Mutating a nanobody against Cys-tRNA(Pro)/Cys-tRNA(Cys) deacylase

The target is Cys-tRNA(Pro)/Cys-tRNA(Cys) deacylase from Clostridiaceae: MKKVKTNAMRLLEDQNIPYELLSFSLKADAITPEYIAEEIGKEVERIFKTIVTVGTSGNHYVFCLQIIEELDLKKAAKAAGEKSISLIDQRDLLKVAGYEKGGCSPVGMKKLYRTFYDAHALSFDRIIVSAGKRGYQIEVPVEGLLKATEGQTSDLLMETKSIFR

The starting nanobody, numbered sequentially along its chain, is: QVQLVEYGGGSVQAGGYLRLSCVASGSTSSIFVVGWYRQAPGKERELVASIASNGFTSYADSVKGRFTISRDNAKNTVYLQMNSLKPEDTAVYYCAAAEAGARYFDYWGQGTQVTVSS

A model of the two together, with the target as the first chain:
Amino acid sequence: MKKVKTNAMRLLEDQNIPYELLSFSLKADAITPEYIAEEIGKEVERIFKTIVTVGTSGNHYVFCLQIIEELDLKKAAKAAGEKSISLIDQRDLLKVAGYEKGGCSPVGMKKLYRTFYDAHALSFDRIIVSAGKRGYQIEVPVEGLLKATEGQTSDLLMETKSIFR
Amino acid sequence: QVQLVEYGGGSVQAGGYLRLSCVASGSTSSIFVVGWYRQAPGKERELVASIASNGFTSYADSVKGRFTISRDNAKNTVYLQMNSLKPEDTAVYYCAAAEAGARYFDYWGQGTQVTVSS
């Protein structure tokens, strides 16, 4: 069996950004965030999902946030400078991002889209995102992900509080 | 603009304890995450502990179970309680803060020295 090597992994290696490849079985009855965390032996709070969106301009934007949280589309639109933002049609994911459903990495997409990480990513030295293939994850230094995707942090979650309020 | 000032550093014997304080002033209403970093001579700066606006805390493996991060919103202060200190914890400790929408941590304190003698 050949080793798994995705566009995301190749891009990180080309930039000398370290990562750890993690895997989980797709044979479970339900693939929940908790199941994934248990299988890869990591805190569920470190696992981030990648959401590809389109703005009213027709431009695409990528948002990364903890898998246990929900994206606030109004905040996403504000971060992107769009009037409104919606999720892309799942049928367009492969064409737009170059990844299949359940395997969408923020790294190594077909095009370098503006990429936003929820600010809670800064709580961790390393976070976990899709490796670009179903059943595979990569744990990557947050600074490395920001570099690899030319990304920025933003307030993206439906519930937001200042740490001091 | 946000200003951060660290307090509580000092010298202790191995097995001892210290509590660091990070006092924030200025436009603190936008601060989303506060982290404690440390840097020993000749080493890279490392994230030690963090606390986020939703109350989630995270710790480096090297300090897990020994250090506790907490906050006092009334005082705009984040604490790092450091128990069971070891000589390898010797470093300058920095408080850092990020606003929502920040590219990375934009605000840093001046640092406070922690020295742990064997």

All structures and binding effects here are computed predictions, not laboratory measurements.

Ser29Ile, Phe32Trp and Ala100Ser together likely make a poorer binder than the starting sequence. Originally, Phe32 in CDR1 packs against target Ala119, His120, Asp155 and Thr160, Ala100 in CDR3 meets target Asp155, and Ser29 grazes target Ser162. The variant has no reliable pose. Tryptophan may be too large for that site, but any of the three could be responsible.

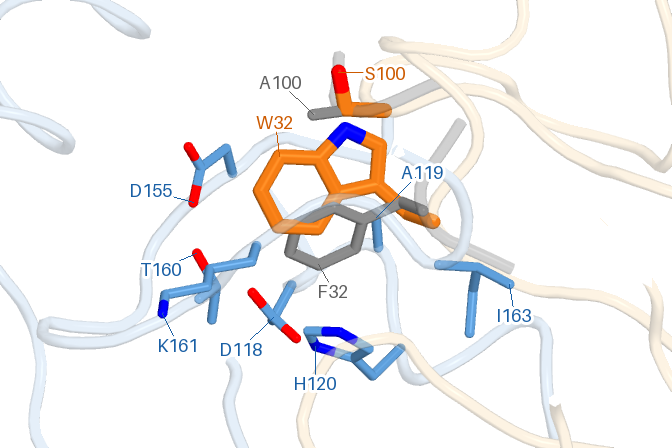
Phe32Trp and Ala100Ser near target Ala119, His120, Asp155 and Thr160, with old side chains gray, new ones orange and target residues blue. Only one of the repeated predictions is pictured each time, with dashes for its possible hydrogen bonds; the text counts only contacts that most of the models share.

Gly101Arg with Ala102Leu in CDR3 brings a predicted affinity loss. In the parent sequence, Gly101 skims the target from Gln152 to Asp155, and the Ala102 backbone hydrogen-bonds to target Thr153. The variant cannot be placed confidently; two bulky side chains may keep the loop from approaching this strand.

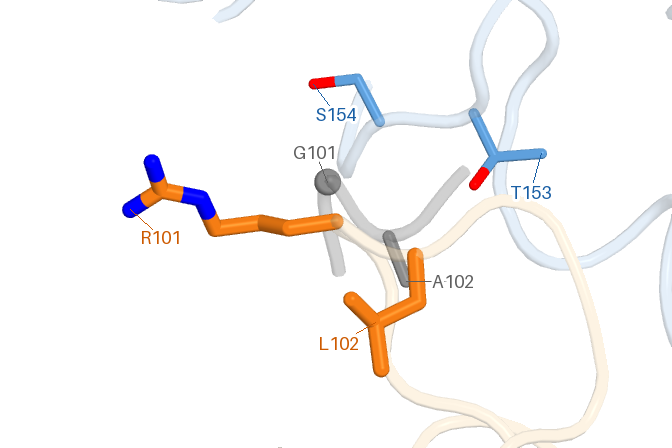
Gly101Arg and Ala102Leu beside target Thr153 and Ser154.

Asn54Asp in CDR2 pushes predicted binding sharply upward. Asparagine only packs against target His120, whereas aspartate also hydrogen-bonds to it. A carboxylate is a strong acceptor for a histidine NH, which plausibly explains the gain. Binder Phe56 now also reaches His120, while Ala52 eases off it and Phe32 leaves target Asp155. This variant becomes the parent sequence.

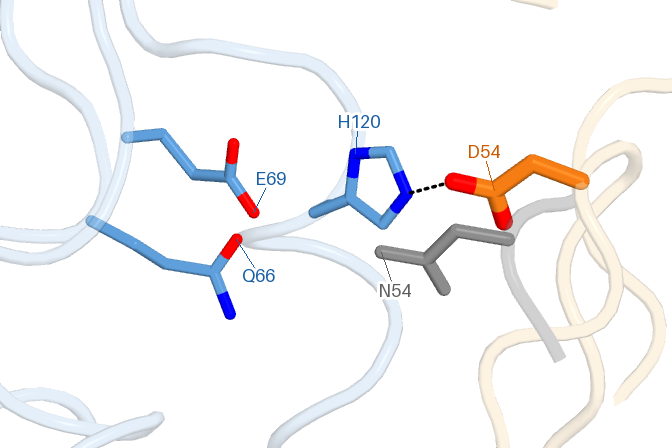
Asn54Asp with target His120, Gln66 and Glu69.

Introduced into this parent sequence, Ser58Asp produces a large predicted loss in binding. Ser58 in CDR2 lies against target Phe124, and with aspartate no dependable pose emerges. The likely cost is stripping water from a charged group beside a nonpolar ring.

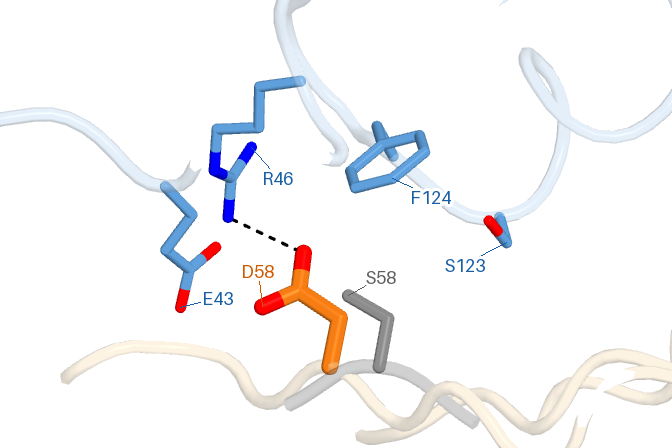
Ser58Asp near target Glu43, Arg46, Ser123 and Phe124.

With Phe32Tyr, Ile51Leu and Ala98Glu, modeling suggests that the binder loses much of its affinity. Beforehand, Phe32 rests on target Ala119, His120 and Thr160, Ile51 on target Ile163, and Ala98 just brushes target Leu122. The variant's placement is uncertain. An added hydroxyl, shifted branching or a charge beside leucine could each disturb these contacts.

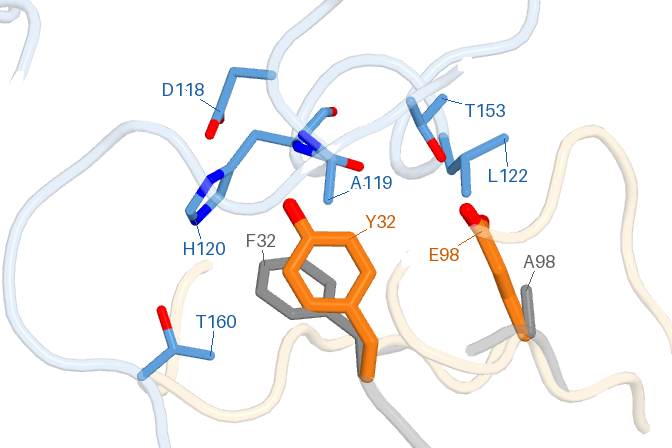
Phe32Tyr and Ala98Glu, overlaid on the earlier pose, near target Ala119, His120, Leu122 and Thr160.

Ile31Val, Tyr59Met and Ala100Gly seem to diminish predicted affinity greatly. Val31 in CDR1 keeps its backbone bonds to target Ser162 and Ile163, but the shorter side chain stops packing on Ile163. Met59 and Gly100 lose faint contacts with target Arg46 and Ala119, respectively. Meanwhile, binder Ala102 gains a backbone bond to target Thr153 and Tyr104 reaches target Leu122, so contacts alone hardly explain so large a drop.

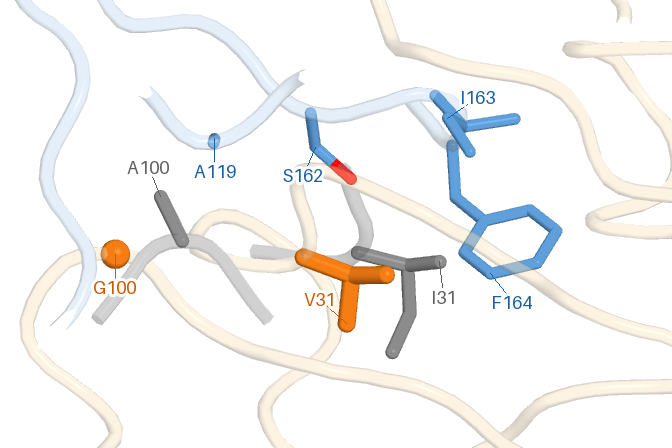
Ile31Val and Ala100Gly with target Ala119, Ser162, Ile163 and Phe164.

Ala52Thr and Ala98Ile likely give a far poorer binder than the parent sequence. Ala52 in CDR2 lightly touches target His120, Ser123 and Ile163, and Ala98 in CDR3 lies by target Leu122. No convincing pose remains. A light contact need not mean spare room, and either branched replacement may crowd its surroundings.

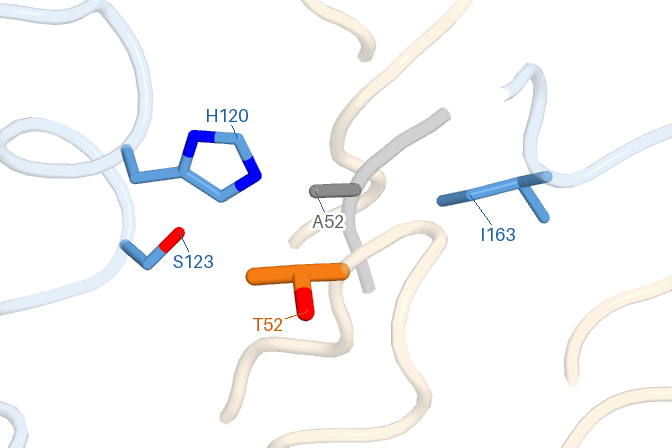
Ala52Thr among target His120, Ser123 and Ile163.

For Ser53Arg, Gly101Thr and Tyr104Ser, the prediction is an affinity loss. Ser53 in CDR2 hydrogen-bonds to the backbone of target Lys161 and packs along Lys161 to Ile163, while Gly101 grazes target Thr153 and Tyr104 has no stable partner. The variant docks differently, with the three new residues merely brushing target Glu70, Glu34 and Ala30, respectively. Arginine may not fit serine's niche, though its effect is not isolated.

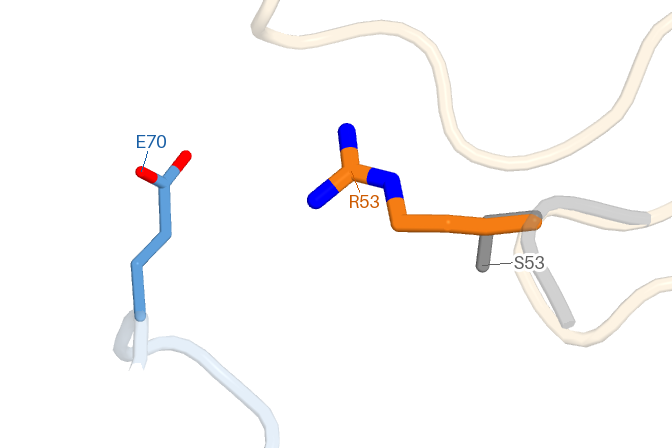
Ser53Arg near target Glu70, with the old binder overlaid on the new pose.

Phe56Lys, Ala100Trp and Arg103Phe drive predicted binding steeply downward. Lys56 trades the ring's packing on target Glu45, His120, Ser123 and Phe124 for a salt bridge with target Glu69. Phe103 packs on target Leu146 but cannot make arginine's hydrogen bonds to the backbone of Leu146 and Gly151. Trp100 adds packing on target Ala119, Asp155 and Thr160, yet the new contacts apparently fail to repay the lost ones.

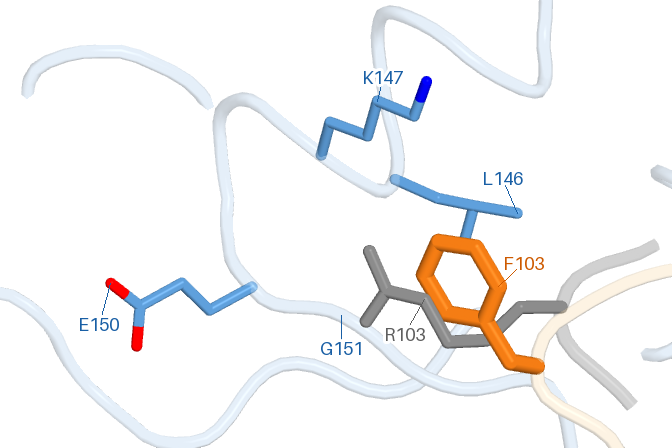
Arg103Phe with target Leu146, Lys147, Glu150 and Gly151.

Introduced together, Phe56Leu, Ala98Arg and Phe105Leu produce a large predicted loss. The parent sequence has Phe56 spread across the target's His120 and Phe124 patch, with Ala98 and Phe105 at the edge of target Leu122. The variant lacks a trustworthy pose. Leucine may be a poor substitute for a flat ring, but every variant enlarging Ala98 has also fared badly, so the cause stays open.

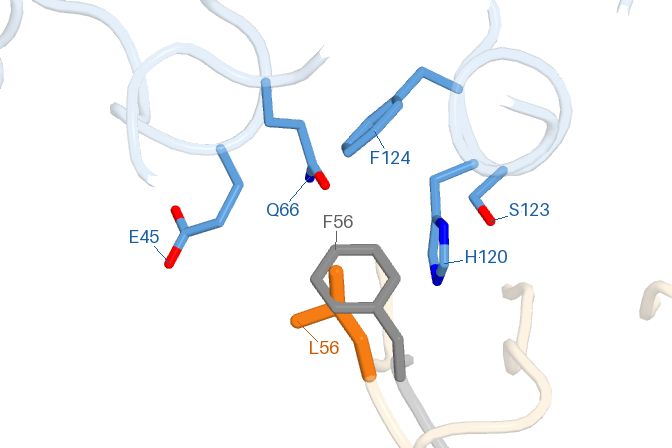
Phe56Leu, overlaid on the earlier pose, near target Glu45, His120, Ser123 and Phe124.

With Phe105Tyr alone, modeling suggests that the binder retains about the same affinity. Where phenylalanine grazes target Leu122, tyrosine packs against it and hydrogen-bonds to its backbone. Elsewhere, binder Asp54 and Ser58 gain packing on target Met158 and Ser123, while Ser53 loses packing on target Lys161. A new hydrogen bond may only repay the water it displaces. The mutation is not kept here.

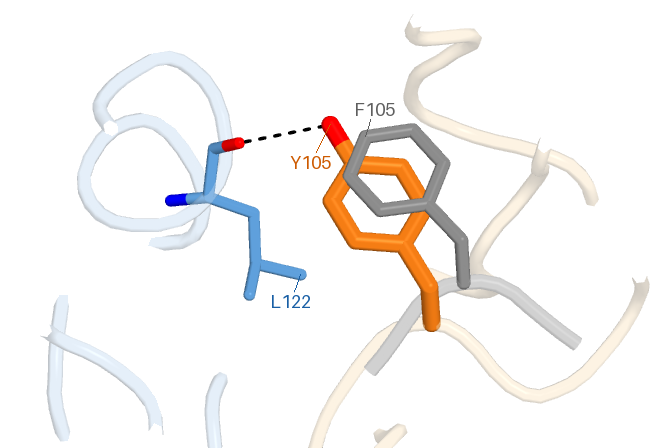
Phe105Tyr beside target Leu122.

Ser53Thr with Asp54Asn seems to diminish predicted affinity severely. Thr53 keeps the bond to the target Lys161 backbone and adds one to target His120, but Asn54 loses its own bond to that histidine, and binder Phe56 slips off it. This mirrors the earlier gain from Asn54Asp, suggesting that the carboxylate matters and a neutral neighbor cannot replace it.

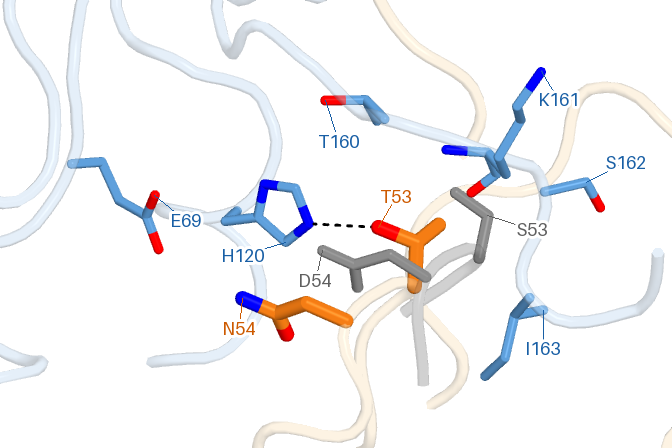
Ser53Thr and Asp54Asn near target His120 and Thr160 to Ile163.

Ser58Ala and Gly101Thr likely make a better binder than the parent sequence. Ala58 keeps the packing on target Phe124 and adds target Ser123, while Thr101, like the glycine before it, only brushes target Thr153. A nonpolar methyl suiting the Phe124 ring would agree with the loss from Ser58Asp, although neither mutation is tested alone. Both enter the parent sequence.

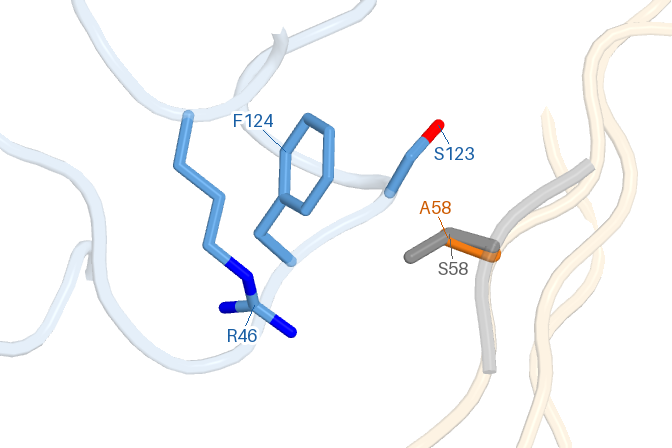
Ser58Ala with target Arg46, Ser123 and Phe124.

Val33Ile, Thr57Ile and Phe105Tyr bring a predicted affinity gain. The longer Ile33 in CDR1 extends its packing from target Leu122 to Ser123, and Tyr105 again bonds to the Leu122 backbone. Position 57 has no lasting target contact either way. Since Phe105Tyr alone made little difference earlier, the gain may come from the isoleucines or from the combination. All three are carried forward.

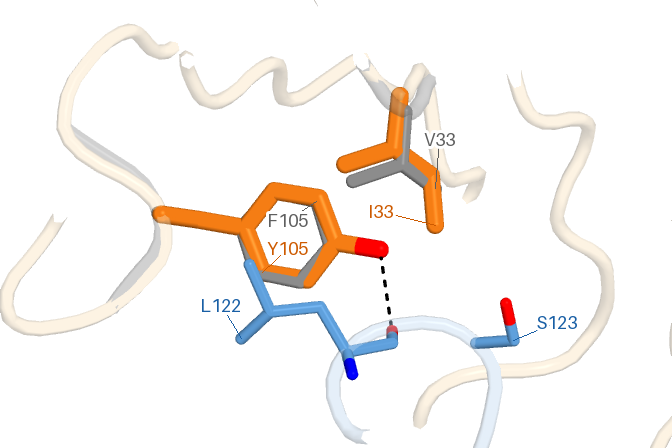
Val33Ile and Phe105Tyr beside target Leu122 and Ser123.

Thr28Val with Tyr104Ser pushes predicted binding downward. Unlike the threonine, Val28 in CDR1 engages the target, bonding through its backbone to Ser162 and packing on Phe164. However, Tyr104 by now covers target Leu122, Val142, Glu143 and Leu146, whereas serine only grazes Leu122, and binder Ala102 loses a backbone bond to target Thr153. Uncovering this largely nonpolar patch probably outweighs the new contacts, and the parent sequence stands.

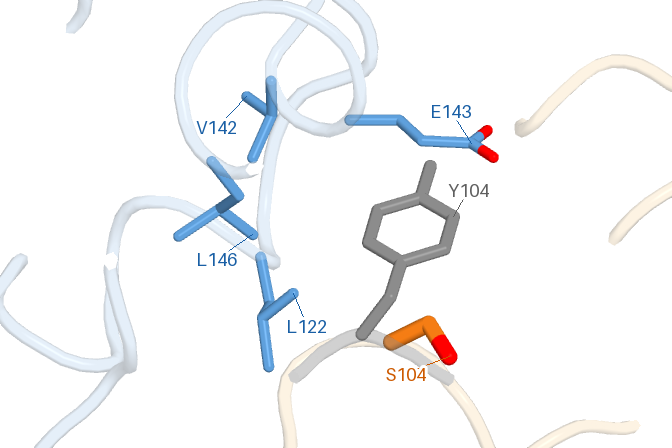
Tyr104Ser with target Leu122, Val142, Glu143 and Leu146.

The best design overall carries Val33Ile, Asn54Asp, Thr57Ile, Ser58Ala, Gly101Thr and Phe105Tyr. It has a confidently modeled interface and is predicted to bind far better than the starting nanobody: QVQLVEYGGGSVQAGGYLRLSCVASGSTSSIFIVGWYRQAPGKERELVASIASDGFIAYADSVKGRFTISRDNAKNTVYLQMNSLKPEDTAVYYCAAAEATARYYDYWGQGTQVTVSS

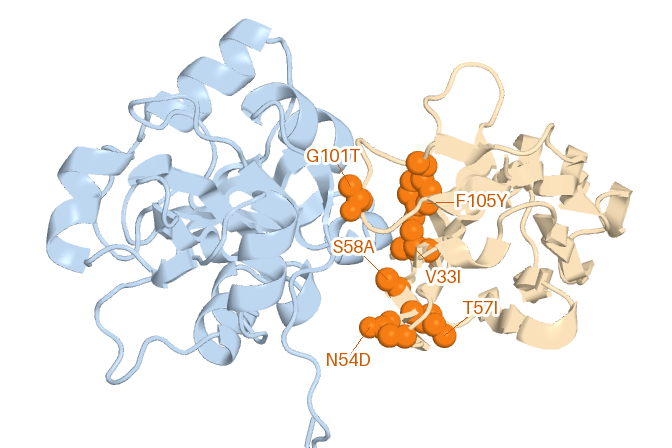
The final complex, with the target pale blue, the binder pale orange and side chains that differ from the start as orange spheres.

The predictions favor a binder that covers the target from Ala119 to Phe124. The clearest preference is for aspartate at binder position 54, hydrogen-bonding to target His120, with phenylalanines at 32 and 56 packing on the same histidine. Binder Leu47 and a small, uncharged residue at 58 meet target Phe124, and Ser50 bonds to the target Ser123 backbone. Around target Leu122, the best design uses isoleucine at 33 and tyrosines at 104 and 105, with Tyr104 extending to target Val142 and Leu146. In CDR3, the backbone at Ala100 and Ala102 pairs with target Thr153 and Ser154, while Arg103 bonds to the target Gly151 backbone.

The predictions argue against aspartate at binder position 58 and asparagine at 54. More tentatively, since these mutations come in groups, they disfavor enlarging Phe32, Ala52, Ala98 or Ala102, placing arginine at 53, replacing Arg103, or removing the rings at 56 and 104.